# Side-chain replacements in a minibinder against holo-[acyl-carrier-protein] synthase

The target was holo-[acyl-carrier-protein] synthase from an unclassified Oleiphilus.

Target sequence: MIGVGVDLLKIERIEKAMSNNPERFPEKVLSDAELTEFVRLDRGQENFVAKRFAVKEAVAKALGTGFSSGVSWRDISLQHDSNGKPVVTLTDGAQSRFEELNASSLEISLSDDAGFVIAYANLS

Starting binder sequence: QKMSYEEVIKRAEEIVKNGADEEEVKKLLREVHENYGIPEQVIDLIFEMFKRMPEALVYILKHFLDLLQ

Computed backbone of the complex, before any changes:
């Protein structure tokens, strides 16, 4: 275990941020691939952003940098496999940090319930 | 005798109902570490999440205990 990170948030925090900045806040948080998916959503925009916010915070903490040292929000993308399991893809600064740590895997867990979102990242 | 998943959750519910006393949470988390093998680094993170958002203790514990199944 090289690093671990967690993030816990109330979805209402994301709802408030999006209410104040409905275009700029998602653009700050989401990668280009995620933003493409986001703009096609009929509903659930706040939940979509909240999950990715929490995952990216947890991953950045597990990398040991937060969003500094070349690691940015866009470098981390959340996808799901055919079974619906969350899968994270790293690019650019986040991928470079992953390699710098000699990591071989990044595992994440994500849940949302009763207005909370929890993300956990384990770098090994 | 080890605490079951249901006993951990019930105790967490009681702690939150009774004012979310930090010492009771530390005792519970020590038992979780010892009985379920959650690493100390993760236990420390769970405790920090609890301190920021005490009302979420039950959901935090469910999340991490469910990972062990």
């Amino acid at each position: 275990m090289i690093g671990v990170g967690v993030d816990l948030l109330k979805i209402e925090r994301i709802e408030k941020a999006m209410s104040n900045n409905p275009e700029r806040f998602p653009e700050k948080v989401l990668s280009d691939a995620e933003l493409t998916e986001f703009v096609r959503l009929d509903r659930g925009q706040e939940n979509f952003v909240a999950k990715r916010f929490a995952v990216k915070e947890a991953v950045a903490k597990a990398l040991g940098t937060g969003f500094s040292s070349g690691v940015s929000w866009r470098d981390i993308s959340l996808q799901h496999d055919s079974n619906g399991k969350p899968v994270v893809t790293l690019t650019d600064g986040a991928q470079s940090r992953f390699e710098e740590l000699n990591a071989s895997s990044l595992e994440i867990s994500l849940s949302d319930d009763a207005g909370f979102v929890i993300a956990y990242a384990n770098l090994s | 005798q080890k605490m079951s998943y249901e006993e951990v959750i019930k105790r967490a519910e009681e702690i939150v109902k009774n004012g979310a006393d930090e010492e009771e949470v530390k005792k519970l988390l020590r038992e979780v570490h010892e009985n379920y093998g959650i690493p100390e680094q993760v236990i420390d993170l769970i405790f920090e999440m609890f301190k920021r958002m005490p009302e979420a203790l039950v959901y935090i514990l469910k999340h991490f205990l469910d990972l062990l199944q």

All structures and outcomes described here were computed rather than measured in the laboratory.

## Round 1: Leu45Ile

Leu45Ile was predicted to bind worse than the starting design, which remained the running best. In binder helix 3, Leu45 lay against Val4, Gly5 and Val6 of a target strand, whereas isoleucine reached only Val6. Branching closer to the backbone probably left it less able to cover this stretch.

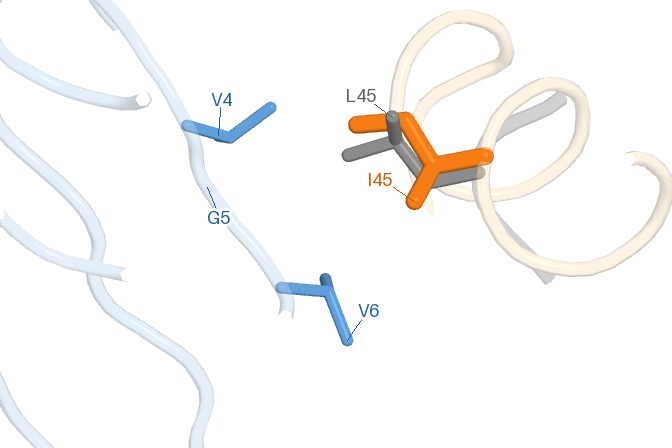
Leu45Ile beside target Val4, Gly5 and Val6, with the old side chain in gray, the new one in orange and target residues in blue. These views use one predicted model apiece and draw its polar contacts as dashes; some don't hold up in repeat predictions, and the text doesn't count them.

## Round 2: Glu55Lys

With Glu55Lys, predicted binding was far worse. Glu55, in binder helix 4, had formed a salt bridge with target Lys10, and the variant could not be placed reliably on the target. The charge reversal presumably turned an attraction into a repulsion.

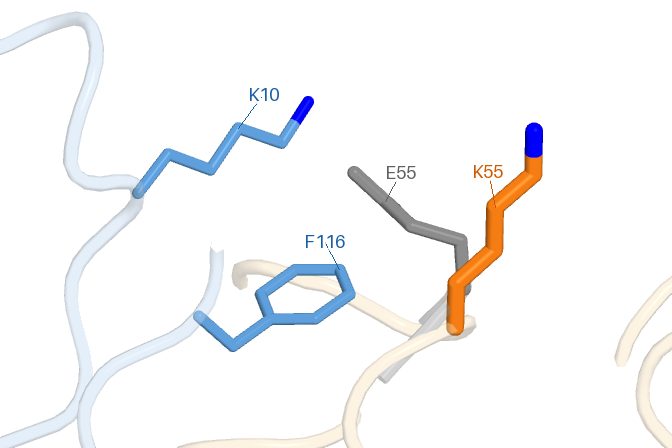
Glu55Lys laid onto the earlier pose, with target Lys10 and Phe116.

## Round 3: Glu55Lys/Ile60Pro

Glu55Lys/Ile60Pro was also predicted to bind far worse, and its position on the target was uncertain. Binder Ile60 had rested on target Leu8 and Ile118, and proline would be expected to disturb helix 4. However, Glu55Lys alone had already caused a large loss, so the effect of proline could not be separated.

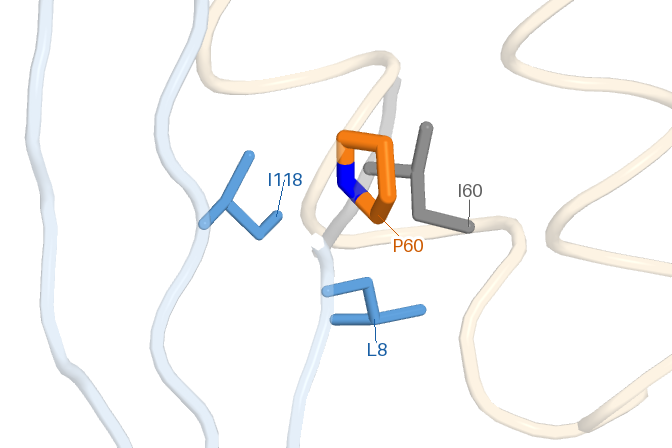
Ile60Pro laid onto the earlier pose, with target Leu8 and Ile118.

## Round 4: Tyr59Glu/Phe64Met

The pair Tyr59Glu/Phe64Met gave worse predicted binding. Both positions lie in binder helix 4, where Tyr59 had touched target Asp113 and Phe116, and Phe64 had touched target Tyr120. The variant adopted a different pose, with Glu59 against target Val4 and Met64 against target Leu8. Losing both rings, or introducing an acid near target Asp113, may have disfavored the original arrangement.

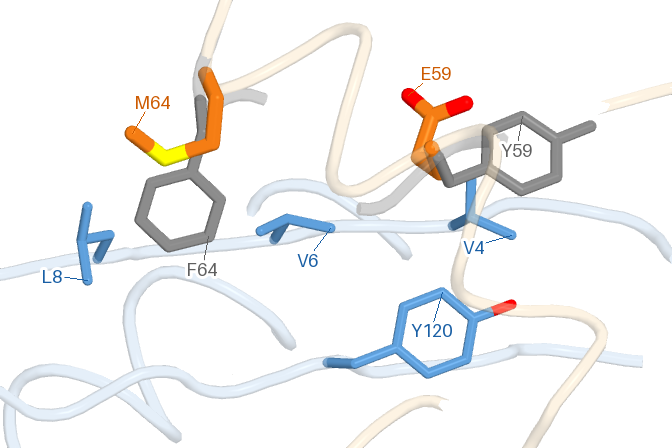
Tyr59Glu/Phe64Met with the old binder laid onto the new pose, alongside target Val4, Val6, Leu8 and Tyr120.

## Round 5: Ala56Arg

Ala56Arg was predicted to bind far worse. The methyl group of Ala56, in binder helix 4, had sat against target Phe116, but no dependable binding mode emerged with arginine. A long, charged side chain was probably a poor fit for this close, nonpolar contact.

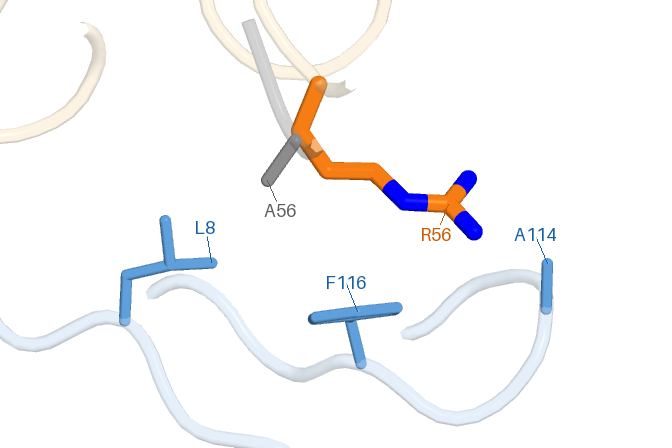
Ala56Arg near target Leu8, Ala114 and Phe116.

## Round 6: Tyr59Phe

Tyr59Phe was predicted to bind better and became the running best. Tyrosine had contacted target Asp113 and Phe116. Phenylalanine kept these and added target Leu8, Ser111, Asp112, Val117 and Ile118. Without a hydroxyl group to accommodate, the ring apparently settled more fully against the strands. Binder His63 also gained packing against target Ser111, and binder Arg52 no longer lay close to the similarly charged target Lys61.

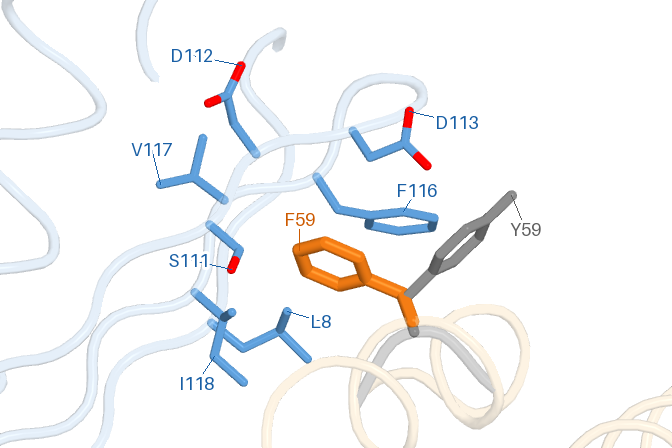
Tyr59Phe among target Leu8, Ser111, Asp112, Asp113, Phe116, Val117 and Ile118.

## Round 7: Arg52Val

Against the new running best, Arg52Val was predicted to bind far worse. Arg52, in binder helix 3, had only grazed target Leu8, and valine made no lasting contact with the target. So small a change in contacts did not explain the size of the loss.

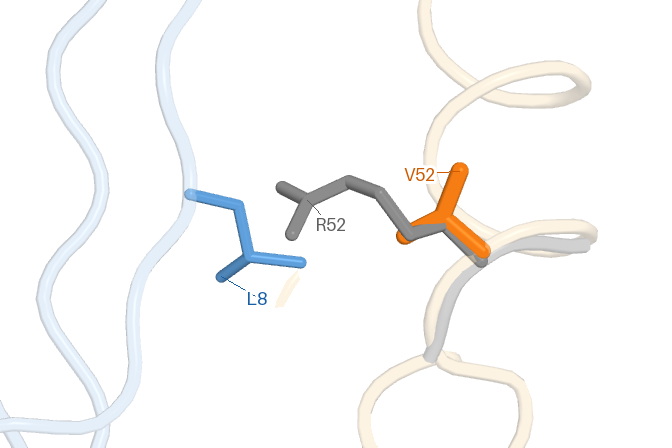
Arg52Val near target Leu8.

## Round 8: Phe59Asn

Predicted binding was far worse with Phe59Asn. The binder's phenylalanine had covered target Leu8, Ser111 to Asp113 and Phe116 to Ile118, while the asparagine variant had no well-defined placement. A small polar amide probably could not replace the broad nonpolar face of the ring.

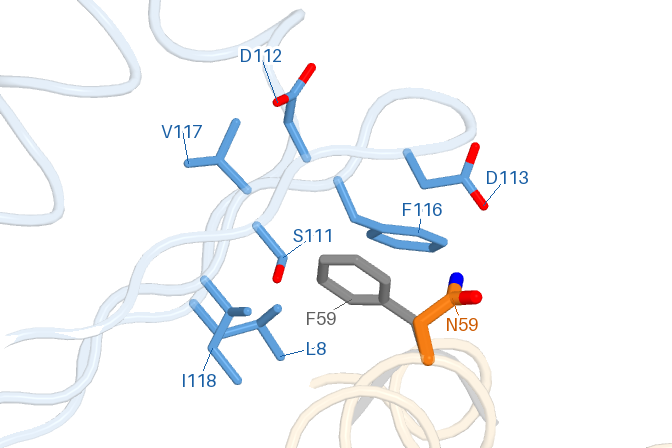
Phe59Asn laid onto the earlier pose, with target Leu8, Ser111 to Asp113 and Phe116 to Ile118.

## Round 9: Ala56Leu/Phe64Val

Ala56Leu/Phe64Val was predicted to bind far worse. In the running best, binder Ala56 touched target Leu8 and Phe116, and binder Phe64 met target Tyr120. The variant could not be positioned with confidence. Leucine may have crowded the first site, or valine may have fallen short of the second, but neither was tested alone.

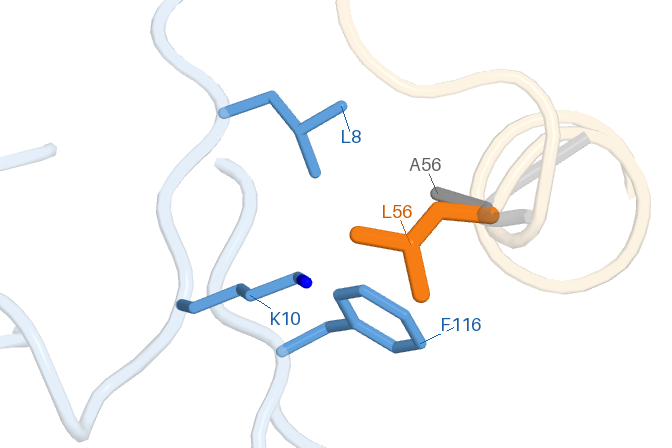
Ala56Leu laid onto the earlier pose, with target Leu8, Lys10 and Phe116.

## Round 10: Arg52Lys/Phe64Ile

Arg52Lys/Phe64Ile likewise gave far worse predicted binding, with no reliable model of the complex. Lysine preserved the charge of binder Arg52, which only brushed target Leu8, while isoleucine removed the ring that met target Tyr120. Lost aromatic packing was a plausible cause, although round 7 had shown that position 52 was also sensitive.

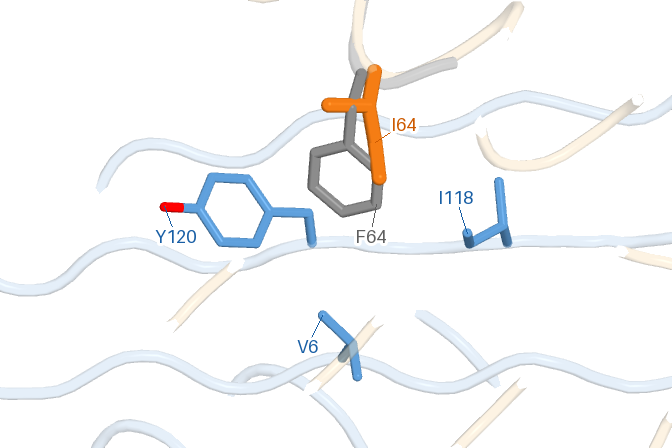
Phe64Ile laid onto the earlier pose, with target Val6, Ile118 and Tyr120.

## Round 11: Val42Glu/Ala56Leu

For Val42Glu/Ala56Leu, the prediction was far worse binding and an uncertain orientation. Glutamate put a charge in binder helix 3 where Val42 had leaned on target Tyr120. Leucine again added bulk beside target Leu8 and Phe116. The result was consistent with limited room at position 56, though either replacement could have been responsible.

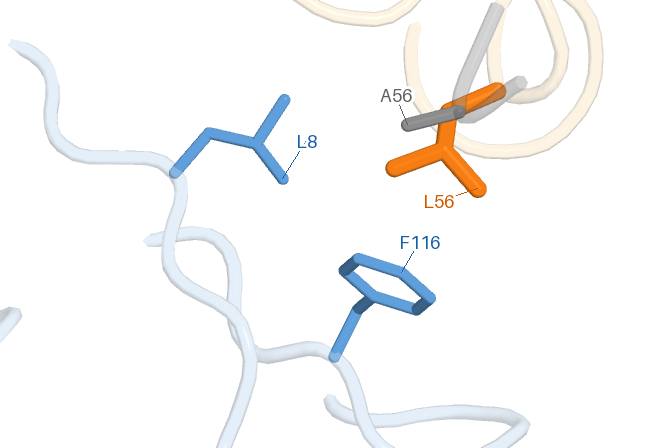
Ala56Leu beside target Leu8 and Phe116.

## Round 12: Met53Tyr

Met53Tyr was predicted to bind better, and the running best now carried it together with Phe59. Met53, in the binder loop between helices 3 and 4, had contacted target Leu8, Leu9, Lys10 and Phe116. Tyrosine retained all but Leu9 in this model. Its flat ring may have fitted better against Phe116 and the aliphatic part of Lys10.

The contacts alone did not account for the gain, since binder Ala56 also lost touch with target Leu8 and binder Arg52 came near the positive charge of target Arg13.

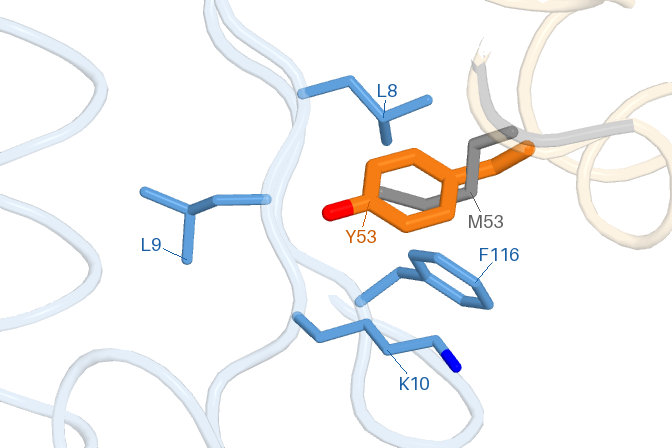
Met53Tyr beside target Leu8, Leu9, Lys10 and Phe116.

## Round 13: Gln41Glu

Gln41Glu was predicted to bind worse. Gln41, in binder helix 3, touched target Met1, and glutamate reached both Met1 and Val4. Elsewhere, binder His63 lost its packing against target Ser111. The added contact may have been of little value because it placed a charge beside nonpolar side chains.

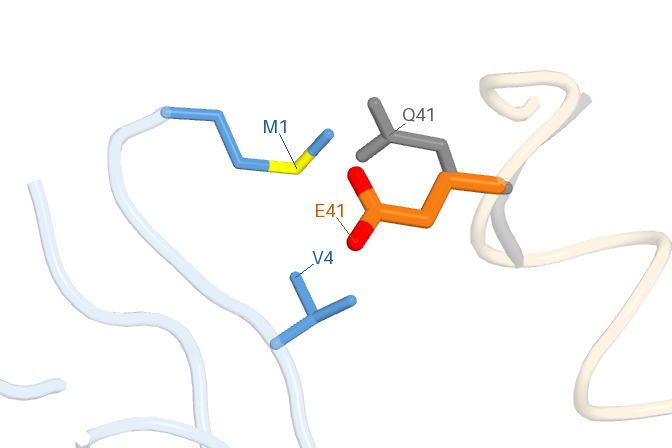
Gln41Glu near target Met1 and Val4.

## Round 14: Met49Ser/Leu68Ala

Predicted binding was better with Met49Ser/Leu68Ala, and both replacements joined Tyr53 and Phe59 in the running best. Met49, in binder helix 3, had touched target Val6, Leu8 and Ile118, whereas serine touched only Leu8. Neither leucine nor alanine at binder position 68 made sustained contact with the target.

Other binder residues gained partners on the target: Val42 reached Val4, Leu45 reached Gly5, and Phe64 reached Val6. Reduced bulk may have let the helices seat more closely, but the gain could not be assigned to either replacement alone.

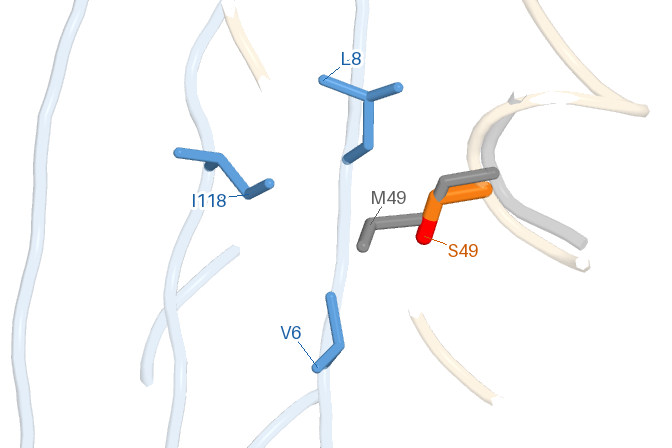
Met49Ser near target Val6, Leu8 and Ile118.

## Round 15: Phe59Tyr/Ile60Thr

Phe59Tyr/Ile60Thr was predicted to bind far worse. Binder Tyr59 kept much of the ring's packing and formed hydrogen bonds to target Ser111, including its backbone, and to the backbone of target Ile118. It lost contact with target Val117, however, and binder Thr60 held target Ile118 but gave up Leu8. Binder His63 no longer packed against target Ser111.

The new hydrogen bonds did not compensate, nor did added contacts from binder Ala56 to target Leu8 and binder Phe64 to target Ile118. Both replacements made a largely nonpolar patch more polar, which may have been costly. The result agreed with the preference for phenylalanine in round 6.

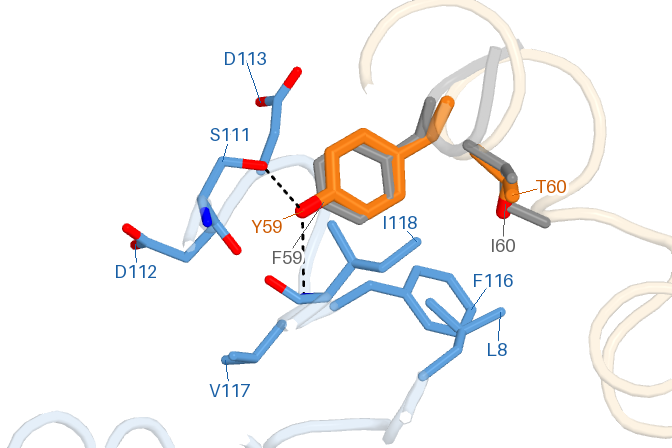
Phe59Tyr/Ile60Thr with target Leu8, Ser111 to Asp113 and Phe116 to Ile118.

## Round 16: Val42Ile/Phe64Ile

Val42Ile/Phe64Ile gave far worse predicted binding. Binder Ile42 kept valine's contacts with target Val4 and Tyr120. Binder Phe64 had rested on target Val6 and Tyr120, but Ile64 only skimmed Tyr120. Binder Gln41 and Leu45 also lost target Met1 and Val4, respectively. The missing ring was a likely contributor, although the extra bulk at position 42 might have displaced helix 3.

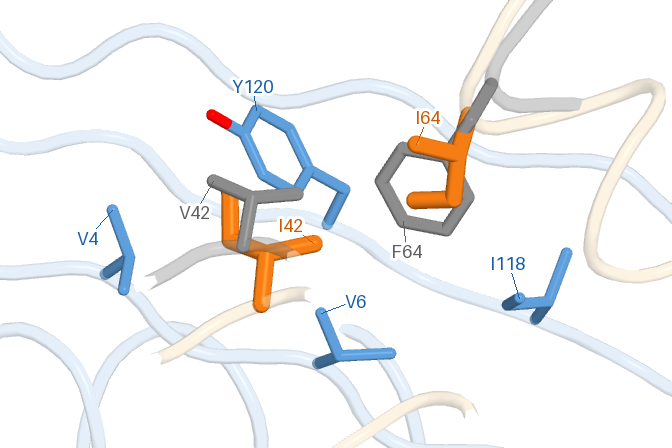
Val42Ile/Phe64Ile beside target Val4, Val6, Ile118 and Tyr120.

## The best design and what the predictions favor

The best design overall came from round 14 and carried Met49Ser/Met53Tyr/Tyr59Phe/Leu68Ala. It was predicted to bind far better than the starting design, with a confidently modelled interface.

Final binder sequence: QKMSYEEVIKRAEEIVKNGADEEEVKKLLREVHENYGIPEQVIDLIFESFKRYPEALVFILKHFLDLAQ

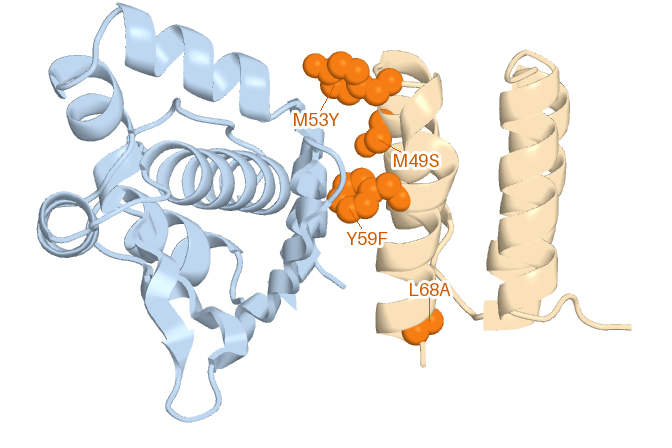
The whole final complex, with the target in pale blue, the binder in pale orange and side chains that differ from the start as orange spheres.

The predictions favor a binder that covers the target's strands with closely fitting, mostly nonpolar side chains. Phenylalanine suits binder position 59, against target Leu8, Ser111 to Asp113 and Phe116 to Ile118, and tyrosine suits position 53, against target Leu8 to Lys10 and Phe116. Leucine is preferred to isoleucine at position 45, along target Val4 to Val6. Binder Val42, Ile60 and Phe64 extend the packing over target Val4, Val6, Leu8, Ile118 and Tyr120, though none was replaced alone. Small residues appear suitable at position 56 and, as a pair, at 49 and 68.

The favored polar contacts are an acid at binder position 55 facing target Lys10, and the hydrogen bonds from binder His63 to target Ser109 and Ser111. His63 was never varied, nor were binder Pro39 and Leu67, which rest on target Met1 and Tyr120, respectively.

The predictions argue against a positive charge at binder position 55, bulk at 56, polar groups at 59, glutamate at 41 and valine in place of Arg52. They also suggest keeping the ring at position 64, since every variant lacking it was predicted to bind worse.